The target is CheX from Mucispirillum, a phosphatase that acts on the phosphorylated chemotaxis protein CheY. The binding site combines an exposed β-strand with neighboring loops and helices, and the design is an 88-residue minibinder. Every structure and effect described here is computed, and none has been checked by experiment.

Target sequence, possibly one domain of the protein: MKAEYLNCVMSGVLDVIDQCFHVECKKGKPYVYHYDINLNHLSAVIRMAGDKKGAFVLALSEDDAKKMASALIMEEKQFLDKDVMDAIGEIINMISGSAKGKLTELGFTFKLSTPAFILGKGTRLFKEVEYAPYICVPFSTEIGDFTIQVSLR

Starting binder sequence: MKLNIPVPNAEEAKKFLARLYSGLLELFNEYLESEKDNPEDDSPYFIMEPDEARIVVRIPGESLEIRADEDGSIKVTDNKGKFLKVLK

In silico complex, binder last:
């Protein structure tokens, strides 16, 4: 994956965190993950098809998913319920949409799927998202920590 | 007692799956409360694709796919694609 594609994705993440939450967002050091997806308790996945193929992944612990969803909804959430799932889905929709807008300016045409949600932490092979390796970037905010995982082929 | 779960169309099948999603989320929250250290990461997990009307449940040694079809039926298949049950 070219660095400029990664920069489009990272810019999309920062824009969405700023627009939705108005909080400082610290980007950690990127690393390569050679398996399919590095799952957390909740991992939201959006697939890309068209001129490029790939996926965007938003991975959060249970606690961070509830914290970030609570911030978006402006209500405290105590469980991974439908409201939390919908909030996390909306966040990755906005991130992937922002990244798509920036990547389209580079001359690509593609479509984004709706979110799929994977519940359960671990390293697993998923045939629906076999785009390894993924570039993983951790982010830290006061409203939750999360990892963005991206593959563009 | 006879359990009848009629799903007369694709829209009602999606509503049924949405309730199943909520139930699976409750089970997952109970799993998180009860199991904090699991060095063998062969735990159950769920894939939920609400707009595809699809749920996959993985347990040790097995996985099940639950899907709402356009005819309003709920199909349950195993990890080899064999139908195990059709709910109507």

At the start, the binder's first strand pairs with the target's, forming backbone hydrogen bonds from Phe46 to target Leu119 and from Met48 to target Phe117. Its first helix lays Leu25, Phe28 and Asn29 against a surface that includes target Phe79, Leu80, Asp81 and Met85. Each trial makes one mutation in the baseline, the best design so far.

The first trial puts tyrosine in place of Leu25, which packs against target Asp81 and Met85. Computed against the baseline, the mutation is negative for binding. The variant cannot be placed with confidence, so its contacts are unknown. The aromatic ring may be a poor fit for the space leucine fills.

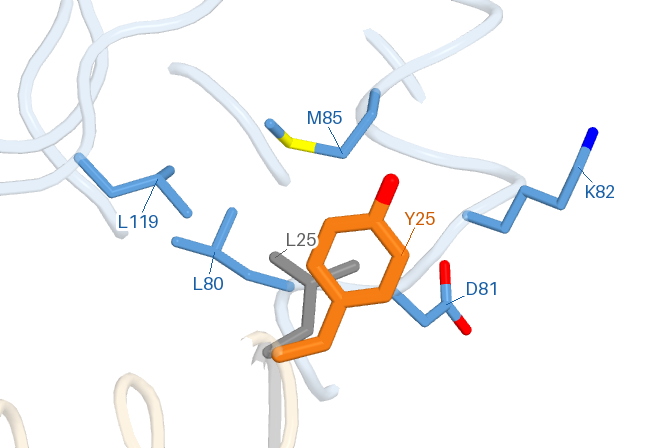
Tyrosine in place of Leu25 near target Asp81 and Met85, with the old side chain gray, the new one orange and target residues blue. Only one of the repeated predictions is pictured each time, with dashes for its possible hydrogen bonds; the text follows the consensus of the predictions, so the two can differ.

Next comes glutamate in place of Asp41, a loop residue whose backbone hydrogen-bonds to target Arg124. The predicted effect on binding to CheX is negligible. Glu41 makes no lasting contact, and binder Ile47 loses target Phe126, which suggests that neither interaction is essential here.

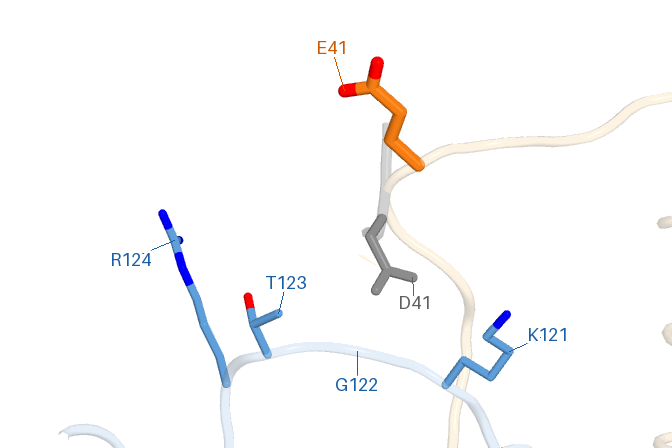
Glutamate in place of Asp41, with target Lys121 through Arg124.

On the binder's first strand, Ile47 rests on target Ile118 and Phe126. With valine in place of Ile47, the binder is predicted to match the baseline. Valine keeps both contacts. Both side chains are β-branched and well suited to strands, and isoleucine's extra carbon apparently adds little.

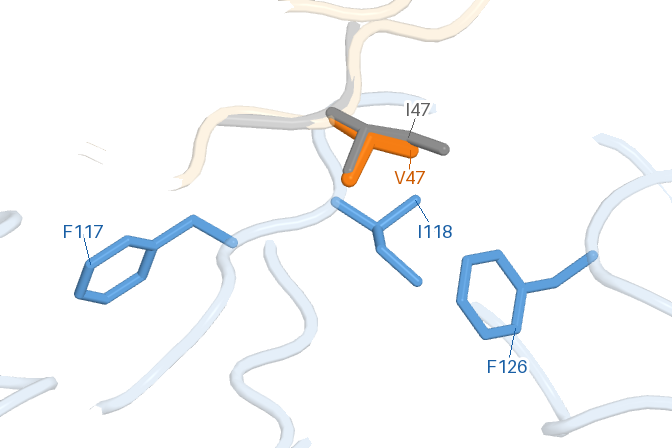
Valine in place of Ile47, with target Phe117, Ile118 and Phe126.

The following trial puts tyrosine in place of Asp51, a loop residue that touches and hydrogen-bonds to target Thr114. The model suggests that affinity stays where it was. The ring lies against Thr114 and Pro115, while binder Glu52 takes over hydrogen bonding to Thr114, perhaps making the exchange an even one.

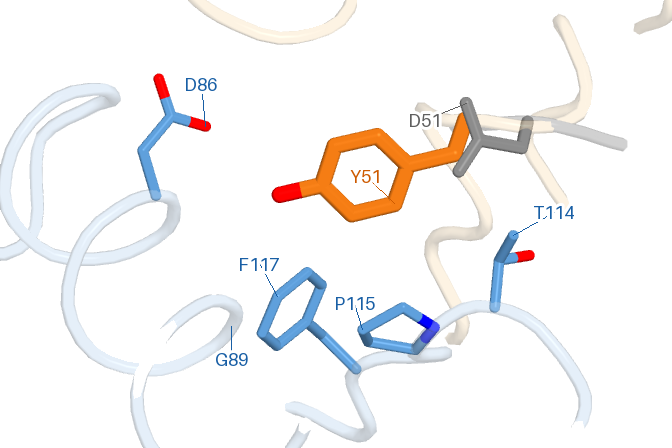
Tyrosine in place of Asp51, with target residues including Thr114 and Pro115.

Back on the helix, Asn29 contacts target Phe79 and Leu80 and hydrogen-bonds to the Leu80 backbone. Glutamine in place of Asn29 is computed to be flat for binding. The longer amide gives up Phe79 but keeps both interactions with Leu80, which seems to be enough.

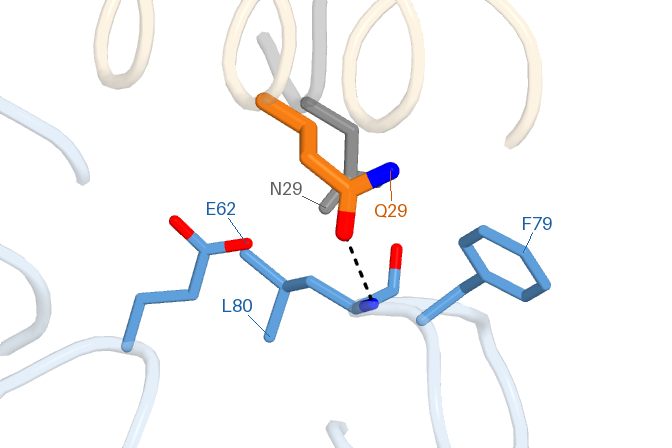
Glutamine in place of Asn29, with target Glu62, Phe79 and Leu80.

Now consider glutamine in place of Leu25, the residue resting on target Asp81 and Met85. The prediction for binding is unfavorable, and the model again finds no reliable arrangement for the complex. Glutamine is close to leucine in size, so bulk alone is unlikely to explain this position. Leucine's nonpolar character and shape may both matter.

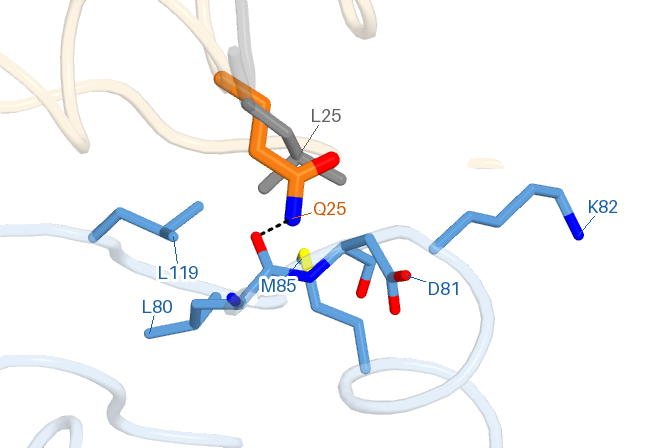
Glutamine in place of Leu25, with target residues including Asp81 and Met85.

Ala18, earlier in the same helix, has no persistent contact with the target. With aspartate in place of Ala18, the binder is predicted to outbind the baseline, and the mutation is carried forward. Asp18 has no steady partner either, but binder Tyr21 now touches target Lys82, and Ile47 trades target Phe126 for Glu128. A negative charge near Lys82 could help, although no salt bridge appears and the contacts leave the cause unsettled.

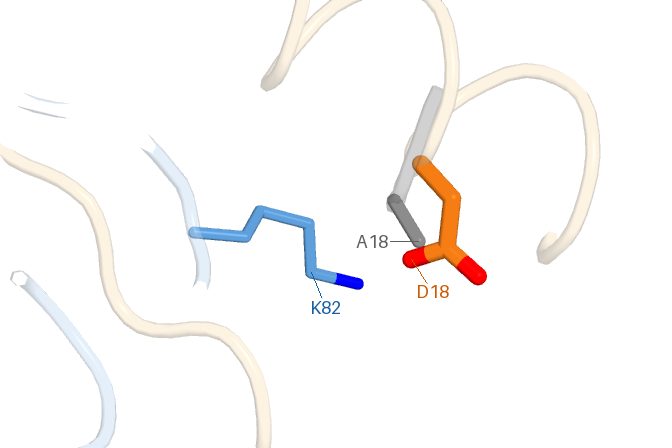
Aspartate in place of Ala18, with target Lys82.

The next trial puts phenylalanine in place of Tyr21, removing the hydroxyl from the binder residue that now touches target Lys82. Modelled affinity is about the same as before. Phe21 loses that contact, and the packing around it changes: Leu25 gains target Leu119 and Met48 gains Met85, while Phe28 loses Leu80 and Ile47 loses Ile118. These changes may cancel, and the Tyr21 contact seems dispensable.

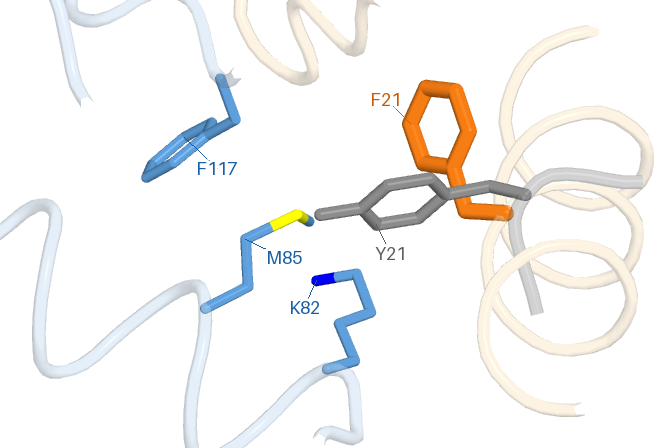
Phenylalanine in place of Tyr21, with target Lys82, Met85 and Phe117.

Binder Phe46 both packs against target Leu119 and pairs with its backbone. Leucine in place of Phe46 is computed to be positive for binding, and it joins Asp18 in the baseline. The backbone bond survives, the side-chain contact goes, and the binder shifts. Its Asp18, Phe83 and Val86 reach target Lys82, Arg124 and Ile118, respectively, while the helix loses contacts with target Leu80 and Glu62. The smaller side chain may let the binder settle more comfortably against the strand.

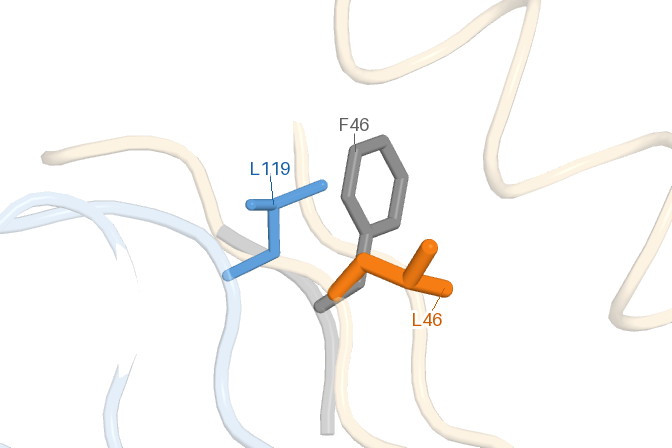
Leucine in place of Phe46, with target Leu119.

Farther along that strand, the next trial puts isoleucine in place of Glu49, which in this baseline touches target Ala116. The predicted effect on binding is strongly unfavorable. Ile49 still touches Ala116, but the binder moves, losing the new contacts of Asp18, Phe83 and Val86 while Asn29 regains target Leu80 and Pro39 meets Lys121. In the starting design, Glu49 forms a salt bridge with target Arg47. That bridge is not seen in this baseline, so lost charge complementarity is only a tentative explanation.

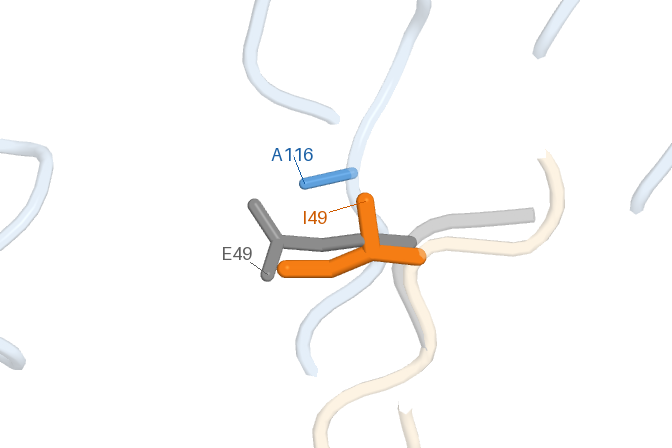
Isoleucine in place of Glu49, with target Ala116.

Just past the strand, binder Pro50 sits against target Phe117. With phenylalanine in place of Pro50, the binder is expected to underperform the baseline by a wide margin. The larger ring only grazes Phe117, and the binder shifts. Asn29 regains target Leu80, but Phe83, Val86 and Leu87 lose their target contacts. Proline probably supplies both a compact packing surface and a backbone constraint that shapes the loop.

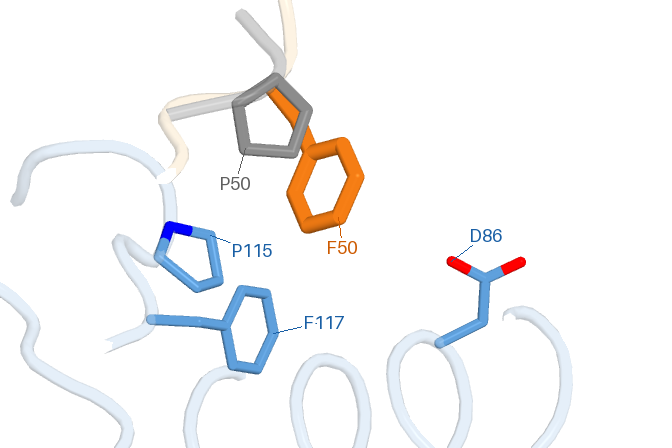
Phenylalanine in place of Pro50, with target Asp86, Pro115 and Phe117.

At the strand's other end, the next trial puts leucine in place of Pro44, which only brushes target Leu119 and Gly120. The model suggests that affinity is higher than before, and the mutation is kept. Leu44 makes equally little contact, but the binder repositions: Phe28 and Asn29 return to target Leu80, while Asp18, Phe83 and Val86 let go. Similar exchanges accompany the two preceding losses, so they cannot by themselves explain the gain. Removing proline's constraint may let the adjoining loop fit better.

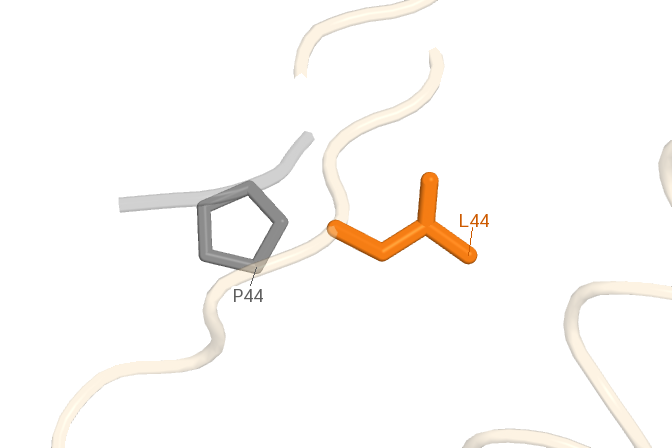
Leucine in place of Pro44, with no target residue near enough to be drawn.

Now take isoleucine in place of Leu25, which still lies against target Asp81 and Met85. Computed against the baseline, the mutation is strongly negative for binding. Ile25 keeps both partners and adds Lys82, so the contacts do not account for the loss. Isoleucine branches closer to the backbone and is less comfortable in a helix. Together with the tyrosine and glutamine results, this suggests a need for leucine's particular shape.

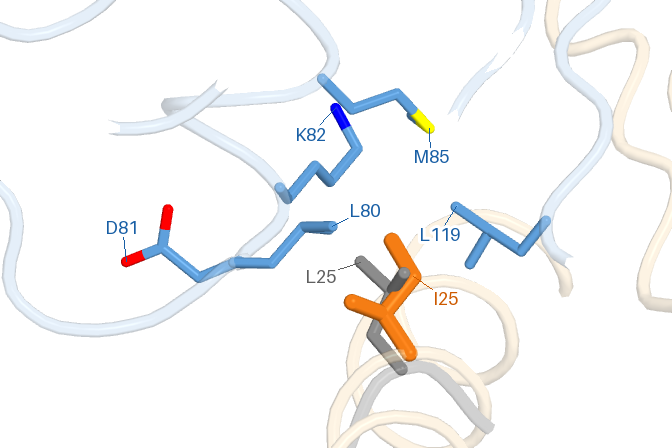
Isoleucine in place of Leu25, with target residues including Asp81, Lys82 and Met85.

The next mutation is glycine in place of Met48, which pairs with the backbone of target Phe117 and packs against Leu119. The prediction for binding is highly unfavorable. The backbone bond remains, but the side-chain packing disappears. Binder Phe28 also loses target Leu80 and Gly120, and Glu40 loses its bond to Lys121. Glycine likely leaves a cavity and loosens the strand, so backbone pairing alone appears insufficient.

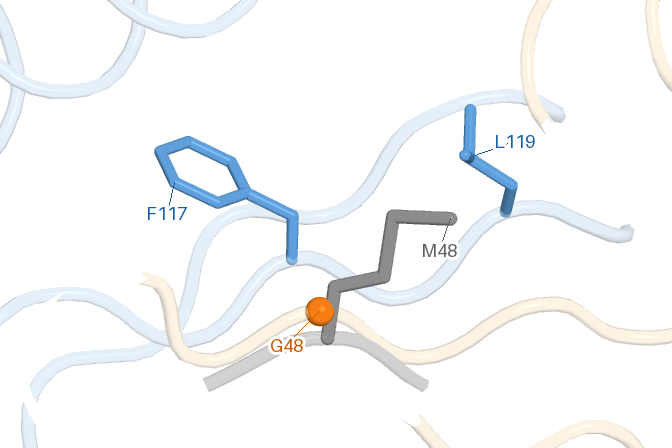
Glycine in place of Met48, with target Phe117 and Leu119.

In this baseline, binder Asp42 lies against target Gly120 and Lys121, forming a salt bridge with the lysine and hydrogen bonds to its backbone. With tyrosine in place of Asp42, the binder is predicted to fall far short of the baseline. No dependable structure of the complex emerges. A bulky neutral ring cannot make the salt bridge and probably disrupts the close hydrogen bonding as well.

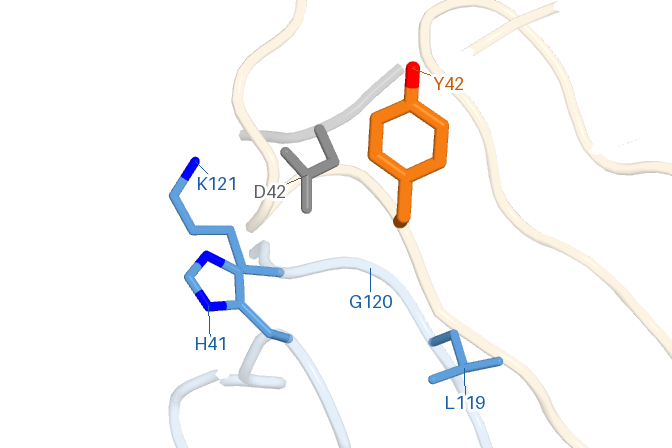
Tyrosine in place of Asp42, laid onto the earlier design's pose, with target residues including Gly120 and Lys121.

The best design overall carries aspartate in place of Ala18, leucine in place of Pro44 and leucine in place of Phe46. Its interface is modelled with confidence, and its predicted binding is far better than that of the starting design.

Final binder sequence: MKLNIPVPNAEEAKKFLDRLYSGLLELFNEYLESEKDNPEDDSLYLIMEPDEARIVVRIPGESLEIRADEDGSIKVTDNKGKFLKVLK

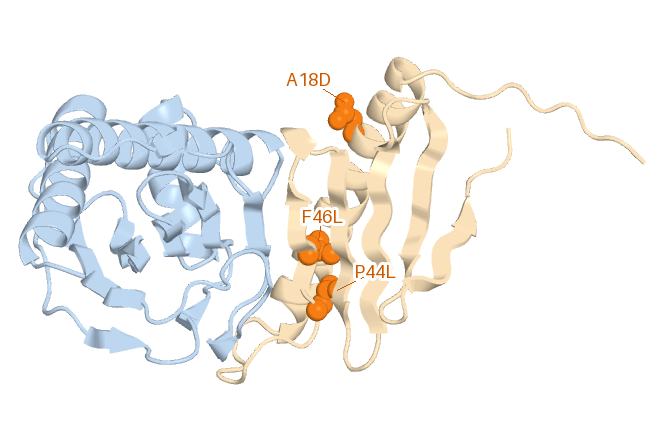
The final complex, with the target pale blue, the binder pale orange and the mutated side chains as orange spheres.

For this target, the predictions favor a binder that pairs its strand with target Phe117 and Leu119 and supports that pairing with well-fitted nonpolar side chains. That means leucine rather than phenylalanine at binder position 46, methionine at 48 and proline at 50. On the helix, they favor leucine at 25 against target Asp81 and Met85, and either asparagine or glutamine at 29 to reach the Leu80 backbone. Binder Phe28 and Tyr45 also make broad contacts, although neither is tested.

They also favor acidic side chains facing the target's basic ones: binder Asp42 at Lys121 and Glu49 at Arg47. Aspartate at 18 and leucine at 44 appear to help indirectly, while positions 21, 41, 47 and 51 tolerate the substitutions tried. The predictions argue against an aromatic, polar or β-branched residue at 25, a large ring at 42 or 50, glycine at 48, and isoleucine at 49.